The target was an Hpt domain-containing protein from uncultured Desulfovibrio sp.: MGEHFLDVKEALPRVGGNETLYRKLLGTFMEDERETAVQVEGALRNDDRDTAWKLVHNLKGAAANLGAKPLASAAFELEMAIRAGADTAALLGRFSRTLTDTLVAMATYRSA

The starting antibody Fv, numbered sequentially along each chain, was: VH: QVQLQQPGAELVKPGASVKLSCKASGYTITKHVMHWVKQRPGRGLEWIGRISSFDGVAAYNEKFKSKATLTVDKPSSTAYMALSSLTSADSAVYYCARLPNGGPNSISYWGQGTTLTVSS VL: QAVVTQESALTTSPGETVTLTCRSSTGAVTTGNNANWVQEKPDHLFTGLIGGTSNRAPGVPARFSGSLIGDKAALTITGGQTEDEAIYFCALIGVSGTVFGGGTKLTVL

Predicted structure:
Amino acid sequence: MGEHFLDVKEALPRVGGNETLYRKLLGTFMEDERETAVQVEGALRNDDRDTAWKLVHNLKGAAANLGAKPLASAAFELEMAIRAGADTAALLGRFSRTLTDTLVAMATYRSA
Amino acid sequence: QVQLQQPGAELVKPGASVKLSCKASGYTITKHVMHWVKQRPGRGLEWIGRISSFDGVAAYNEKFKSKATLTVDKPSSTAYMALSSLTSADSAVYYCARLPNGGPNSISYWGQGTTLTVSS
Amino acid sequence: QAVVTQESALTTSPGETVTLTCRSSTGAVTTGNNANWVQEKPDHLFTGLIGGTSNRAPGVPARFSGSLIGDKAALTITGGQTEDEAIYFCALIGVSGTVFGGGTKLTVL
């Protein structure tokens, strides 16, 4: 279940197998990104694509480094639509749901 | 007040290159995508490409990929389109436009167009 | 390459309702295509009317509305006026690019 949203086996080598550091990085990500979907929606509502793009782009990079592949994929698709001026409504919904599920997977891993 | 200012006309010789400008005012250029559009008499509108001013990444209609180059100078809030190896087929009016996305405040803004004449 | 097709010309009268359509060669038009409607008046005066399929720009008269009808985007002018005589372009905006229709010349007699 949670392994779909968080590929620990791929990510852990990037921190030298240091599971304590990895858990700390997950905690930081969860704290920093908990409100990101709401913030992206607000930025798009205000026609502020620079802010929306920066939020999604930065999250994409962090998610990829931590092994959160579905979230990185959802962020990439949303980033491309923001660049194009294309419709973002469905992609933002998918991004928001995937973020929620990823944060749950991260919390589960940290408490195990 | 959003404005896109373009020079009214350019006259150039076949084989030359030209760089068309579009100065944006009344908004933050990095928060929006700028589009370029070609209009020939009786032929409607052709999309040339777009540039995301916030990261400088451009995308082009395949028909124009070897003809047009899009850039943005953020300090001057000016978008540019360079057209190379000009022929009479390039004679047209060229617009910059801020087209709306699917979000709120979906208003397009158009420059007045630059009339490019390619003539010997 | 997508082709976007519009009626070449339509005629209406003051007070009548007219609907312009916008079809894509690649399939049904959806909200994902971010359909846009732009009015061209003499002398190359372009005014954005509708974006995001149905979002009317501030300052654009309420008689202009955008929608999806079947597999097409549509611009409806409810109670058209003589000043609405113009050419109307639709544009479909996507990640891979933007495509304009050929434009509809609307005559108001």

All structures and changes in binding described here were predicted, not measured.

Round 1 tried light V95W, and the predicted effect was negative. The valine in CDR-L3 had rested against target M80 and A81, whereas the tryptophan variant could not be placed on the target with confidence. Both side chains are hydrophobic, so the likely problem was fitting a bulky indole against that helix. The starting design remained the template.

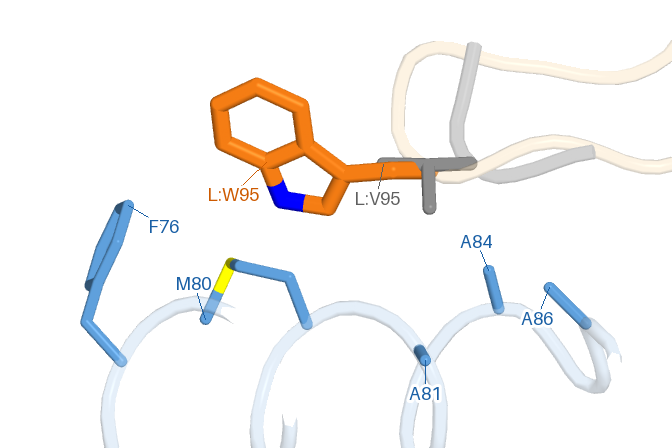
Light V95W near target F76, M80, A81, A84 and A86, with the old side chain gray, the new one orange and target residues blue. The close-ups each come from a single predicted structure, whose polar contacts are dashed; only those that persist from model to model count as bonds in the text.

In round 2, heavy R50M+N105H with light G32K was predicted to bind more weakly. Heavy R50 had lain against target A84, while heavy N105 and light G32 only grazed target R45 and D87, respectively. A lysine near an aspartate might look attractive, but no dependable complex emerged, and the blame could not be divided among the swaps.

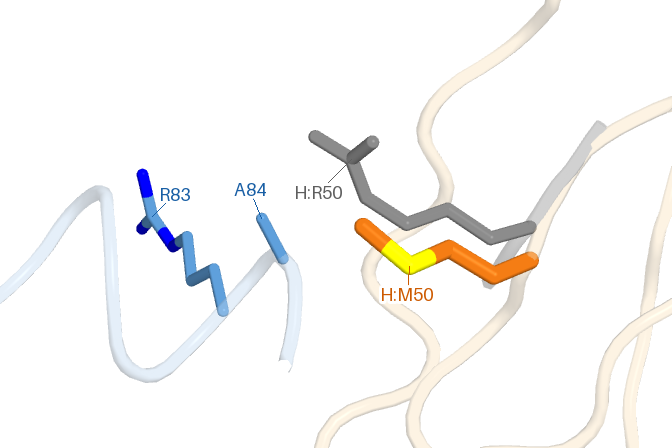
Heavy R50M, overlaid on the earlier pose beside target R83 and A84.

Round 3's light I93L was expected to hurt. The isoleucine had brushed target A84, G85 and A86, where a helix runs into a loop, and the variant had no reliable placement. Leucine is the same size but branches farther from the backbone, so shape may have mattered, although such faint contacts explained little.

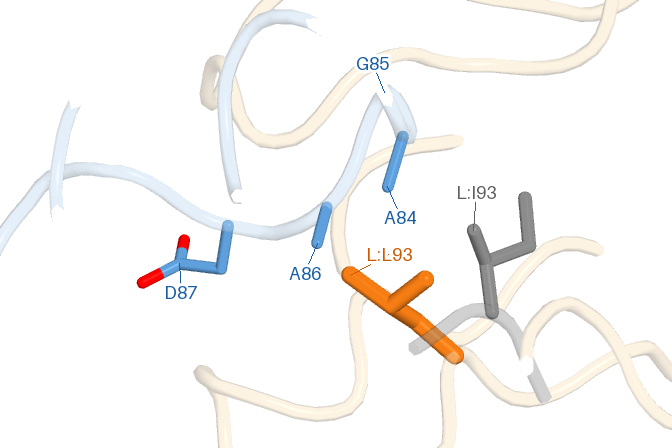
Light I93L, overlaid on the earlier pose near target A84 through D87.

With heavy D55E+G102V, round 4 was less likely to bind, by the model. Heavy D55 had formed a salt bridge with target R83 and leaned on target W53, and heavy G102 had skimmed target G85 and D87. The new contacts were uncertain. Glutamate kept the charge, so its extra length, or valine stiffening CDR-H3, could have been responsible.

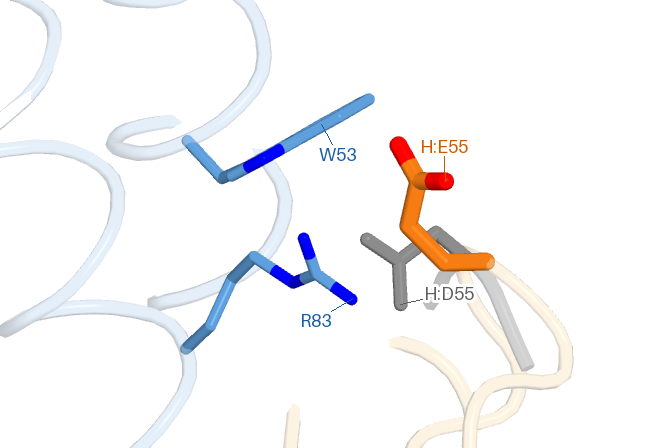
Heavy D55E beside target W53 and R83.

Round 5 made heavy S52E, which was predicted to weaken binding. The serine had hydrogen-bonded to the backbone of target R83, and no trustworthy arrangement was found without it. Glutamate can pair with arginine, but it is longer and lacks serine's hydroxyl donor, which probably suited this close approach to the backbone.

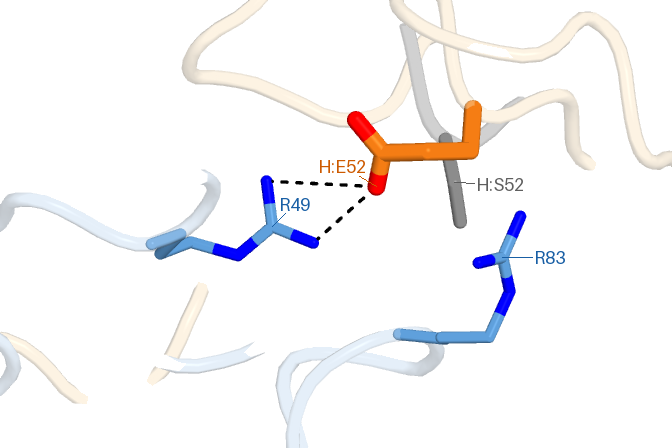
Heavy S52E near target R49 and R83.

For heavy R50F+N101M in round 6, the predicted effect was negative. Heavy R50 had contacted target A84, and heavy N101 had sat against target R49. Both swaps put hydrophobic groups in place of polar ones near a highly charged surface. That may have been a mismatch, but the complex was too uncertain to tell.

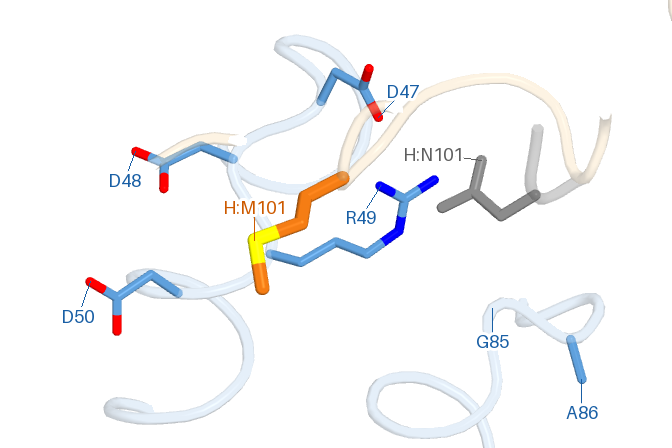
Heavy N101M, overlaid on the earlier pose near target D47 through D50, G85 and A86.

Round 7 combined heavy F54Y+N101K+P104D and was expected to hurt. Heavy F54 had nestled among target R49, D50, W53, I82 and R83, while heavy P104 had no consistent partner. The variant lacked a convincing bound position. Lysine at heavy 101 might have repelled neighboring target R49, though the tyrosine hydroxyl or the new aspartate could also have contributed.

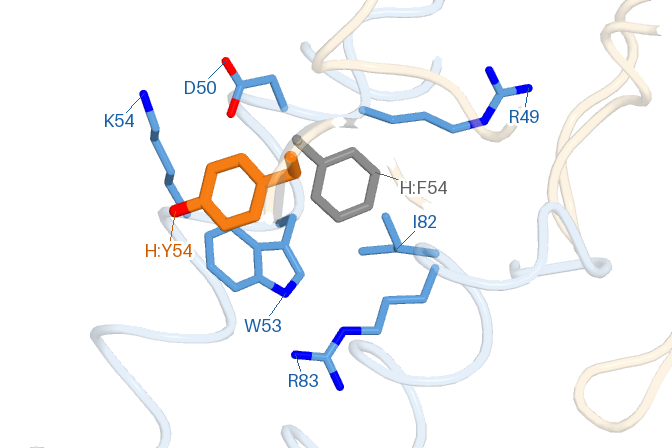
Heavy F54Y, overlaid on the earlier pose among target R49, D50, W53, I82 and R83.

Heavy N105F, in round 8, left the antibody less likely to bind, by the model. The asparagine had made only glancing contact with target R45, and the phenylalanine's partners could not be established. So marginal a contact did not explain the loss.

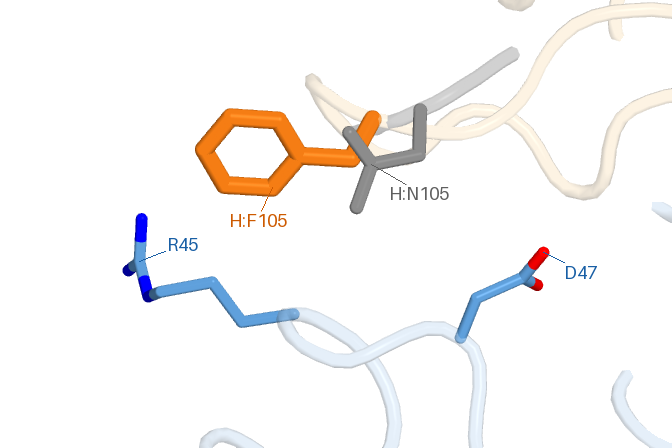
Heavy N105F near target R45 and D47.

Round 9 paired heavy G102N with light N34Y, and weaker binding was predicted. Light N34 had hydrogen-bonded to the backbone of target G85, with heavy G102 just reaching the same loop. The variant could not be positioned reliably. Both replacements were larger, so either might have crowded the loop, and tyrosine was unlikely to reproduce the short amide's bond.

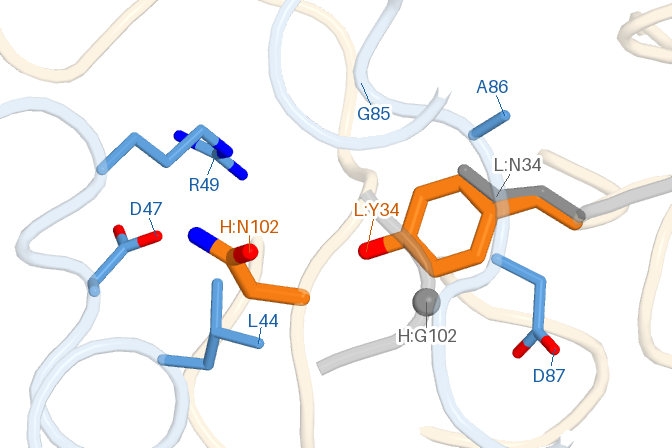
Light N34Y and heavy G102N, overlaid on the earlier pose near target L44, D47, R49 and G85 through D87.

Round 10 made heavy G103L, which was predicted to bind more tightly. The glycine had no consistent contact, but leucine reached target L44 and A89, plausibly burying a small hydrophobic patch.

Elsewhere, heavy K31 gained contact and a backbone-to-backbone hydrogen bond with target D50, and heavy H32 bonded to the backbone of target D47. Heavy F54 no longer pressed against target R83, nor heavy N101 against target R49. One swap thus appeared to resettle the wider interface, and this variant became the template.

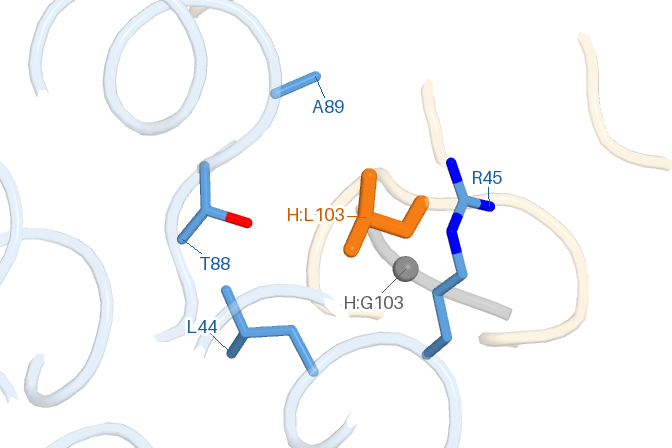
Heavy G103L near target L44, R45, T88 and A89.

In round 11, heavy D55I+L99I+N101T had a strongly negative predicted effect. In the template, heavy D55 paired with target R83, and the backbone of heavy L99 bonded to target R49. Heavy N101 hydrogen-bonded to target D47 and the backbones of target L44 and T88. No credible complex remained. Isoleucine could not keep the salt bridge, and the β-branched newcomers in CDR-H3 may have distorted its hydrogen bonds.

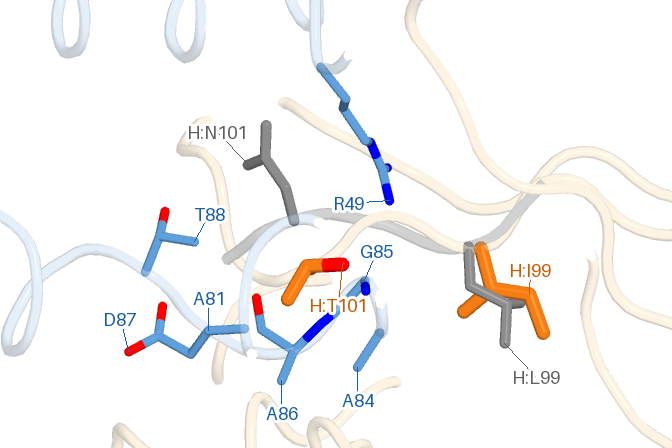
Heavy L99I+N101T, overlaid on the earlier pose near target R49, A81 and A84 through T88.

Heavy K31S+P100Y, in round 12, was expected to hurt considerably. Heavy K31 had made a salt bridge with target D48 and backbone bonds with target R49 and D50, while heavy P100 grazed target R49 and G85. The new geometry was unresolved. Serine gave up the positive charge, and tyrosine may have been too large for its spot.

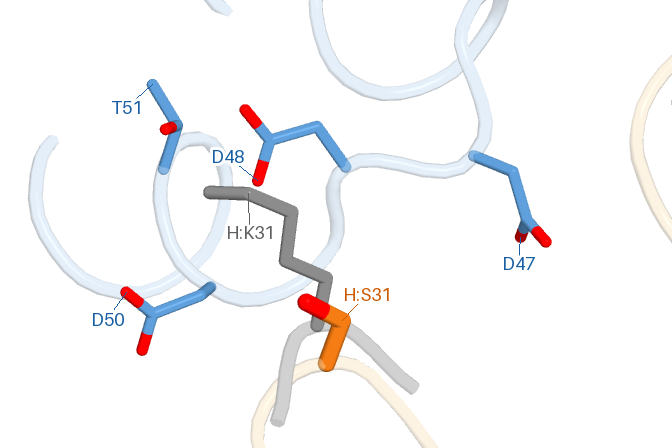
Heavy K31S near target D47, D48, D50 and T51.

Round 13 tried heavy T30S+F54W, and the predicted effect was positive. Heavy 30 only brushed target D50 before and after. The tryptophan kept phenylalanine's contacts with target R49, D50 and W53 and added target R83, which also gained packing and a hydrogen bond from heavy S52.

A broad indole suits a surface of arginines and tryptophan, making it the likelier contributor, though it was never tested alone. Both swaps entered the template.

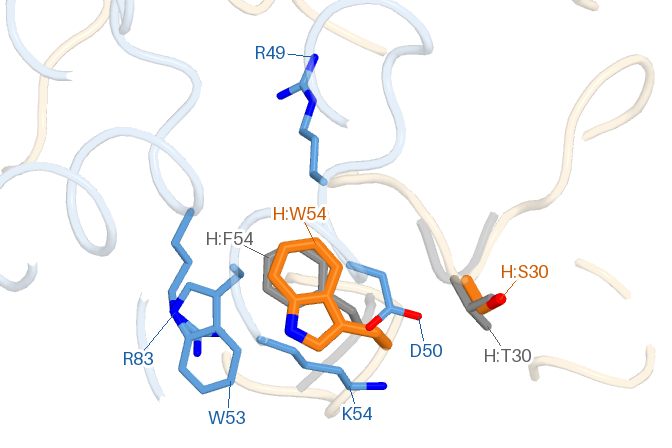
Heavy T30S+F54W with target R49, D50, W53, K54 and R83.

Round 14, heavy D55Q+L99D with light G32K, was much less likely to bind, by the model. Neutral glutamine could not preserve heavy D55's salt bridge to target R83. Heavy L99 had bonded to target R49 through its backbone, and light G32 had skimmed target A86 and D87. With no reliable structure, the lost charge pair was only one possible cause.

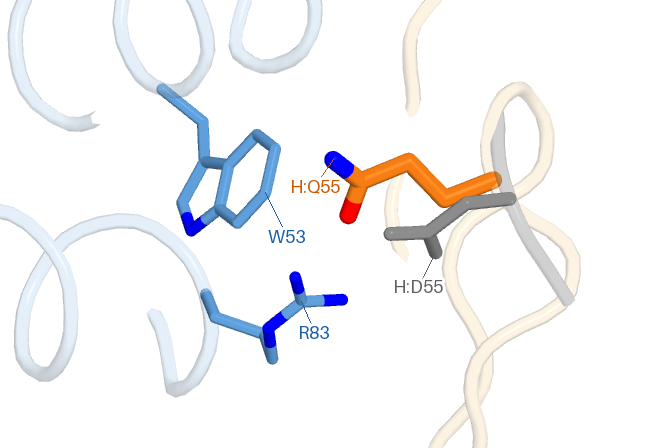
Heavy D55Q, overlaid on the earlier pose beside target W53 and R83.

For heavy K31R+W54D+P104W in round 15, far weaker binding was predicted. Heavy K31 had paired with target D48, heavy W54 had covered target R49, D50, W53 and R83, and heavy P104 had just reached target R45. The variant's placement was doubtful. Trading the indole for a small acid beside target D50 seemed the most disruptive change, but the others could not be cleared.

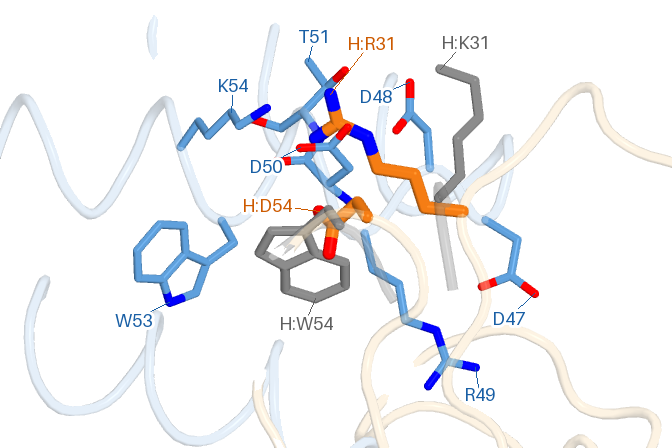
Heavy K31R+W54D, overlaid on the earlier pose near target D47 through T51, W53 and K54.

Round 16 joined heavy V33P with light N34S and was expected to hurt badly. Heavy V33 had made faint contact with target R49 and R83. Light N34 had bonded to the backbone of target G85 and rested on target A86. No dependable contacts replaced these. Serine may have fallen short of the loop, or proline may have bent CDR-H1.

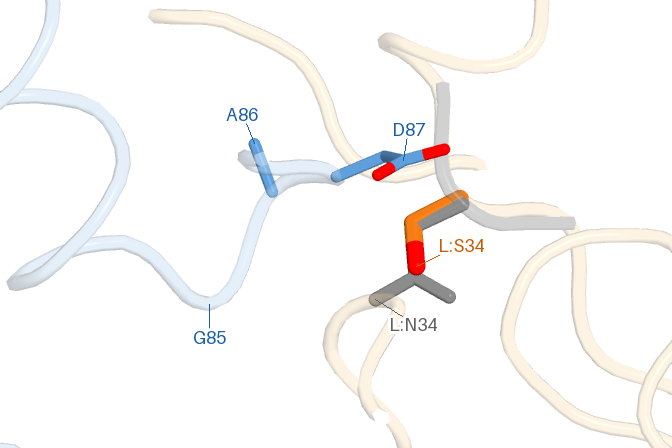
Light N34S, overlaid on the earlier pose near target G85, A86 and D87.

In round 17, heavy P100A+P104K with light G94S was expected to help. Heavy 100 still grazed target G85 but no longer target R49, and heavy 104 lost its faint touch on target R45. Light 94 brushed target A84 and A86 either way. These contacts did not explain the gain, although removing the prolines might have let CDR-H3 settle differently. All three swaps were kept.

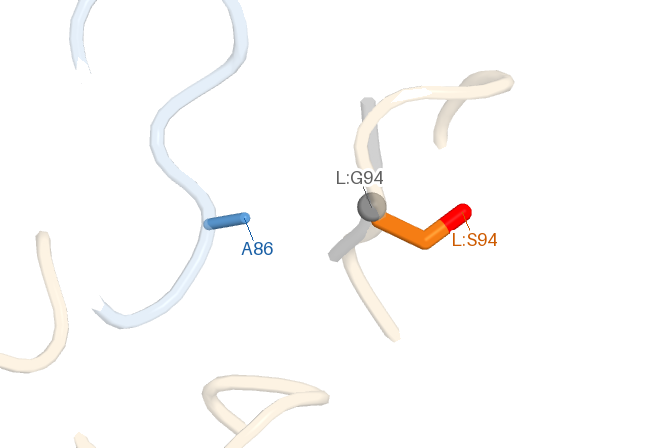
Light G94S beside target A86.

The best design overall carried heavy T30S+F54W+P100A+G103L+P104K and light G94S: VH: QVQLQQPGAELVKPGASVKLSCKASGYTISKHVMHWVKQRPGRGLEWIGRISSWDGVAAYNEKFKSKATLTVDKPSSTAYMALSSLTSADSAVYYCARLANGLKNSISYWGQGTTLTVSS VL: QAVVTQESALTTSPGETVTLTCRSSTGAVTTGNNANWVQEKPDHLFTGLIGGTSNRAPGVPARFSGSLIGDKAALTITGGQTEDEAIYFCALISVSGTVFGGGTKLTVL

It was predicted to bind far more tightly than the start, with moderate confidence in the modelled interface.

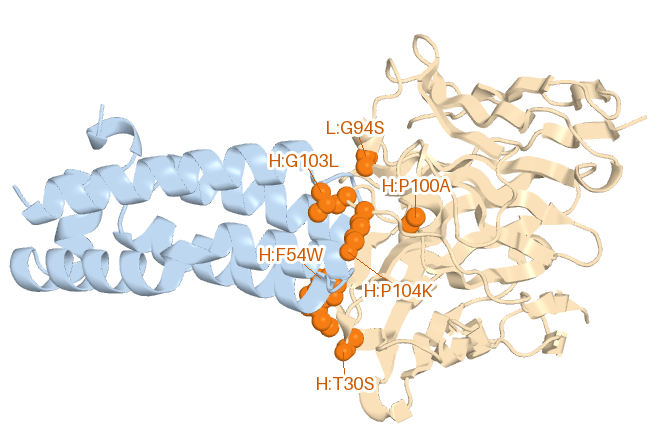
The final complex, with the target pale blue, the antibody pale orange and side chains that differ from the start as orange spheres.

The predictions favored a binder that met both the target's charged D47 to D50 stretch and its helix end and loop from M80 to D87. In the final model, heavy K31 and R98 supplied positive charges for target D48 and D47, with heavy H32 and N101 also bonding to target D47. Target R83 was held by a short acid at heavy 55, a small hydroxyl at heavy 52, heavy V57, and heavy R50, which bonded to its backbone.

The clearest predicted gain came from leucine at heavy 103, facing target L44. The model also favored tryptophan at heavy 54, though only as part of a pair. On the light chain, it preferred the compact hydrophobic V95 and I93 against target M80 and the G85 to A86 turn, with light N34 and G32 bonding to the loop's backbone.

The predictions argued against large aromatics at light 95 and heavy 105, glutamate at heavy 52, and even leucine at light 93. Every variant that replaced heavy K31, R50, D55, L99, N101 or G102, or light G32 or N34, also fared worse, although always alongside other swaps. Overall, they favored keeping the polar network intact while extending hydrophobic and aromatic contact around it.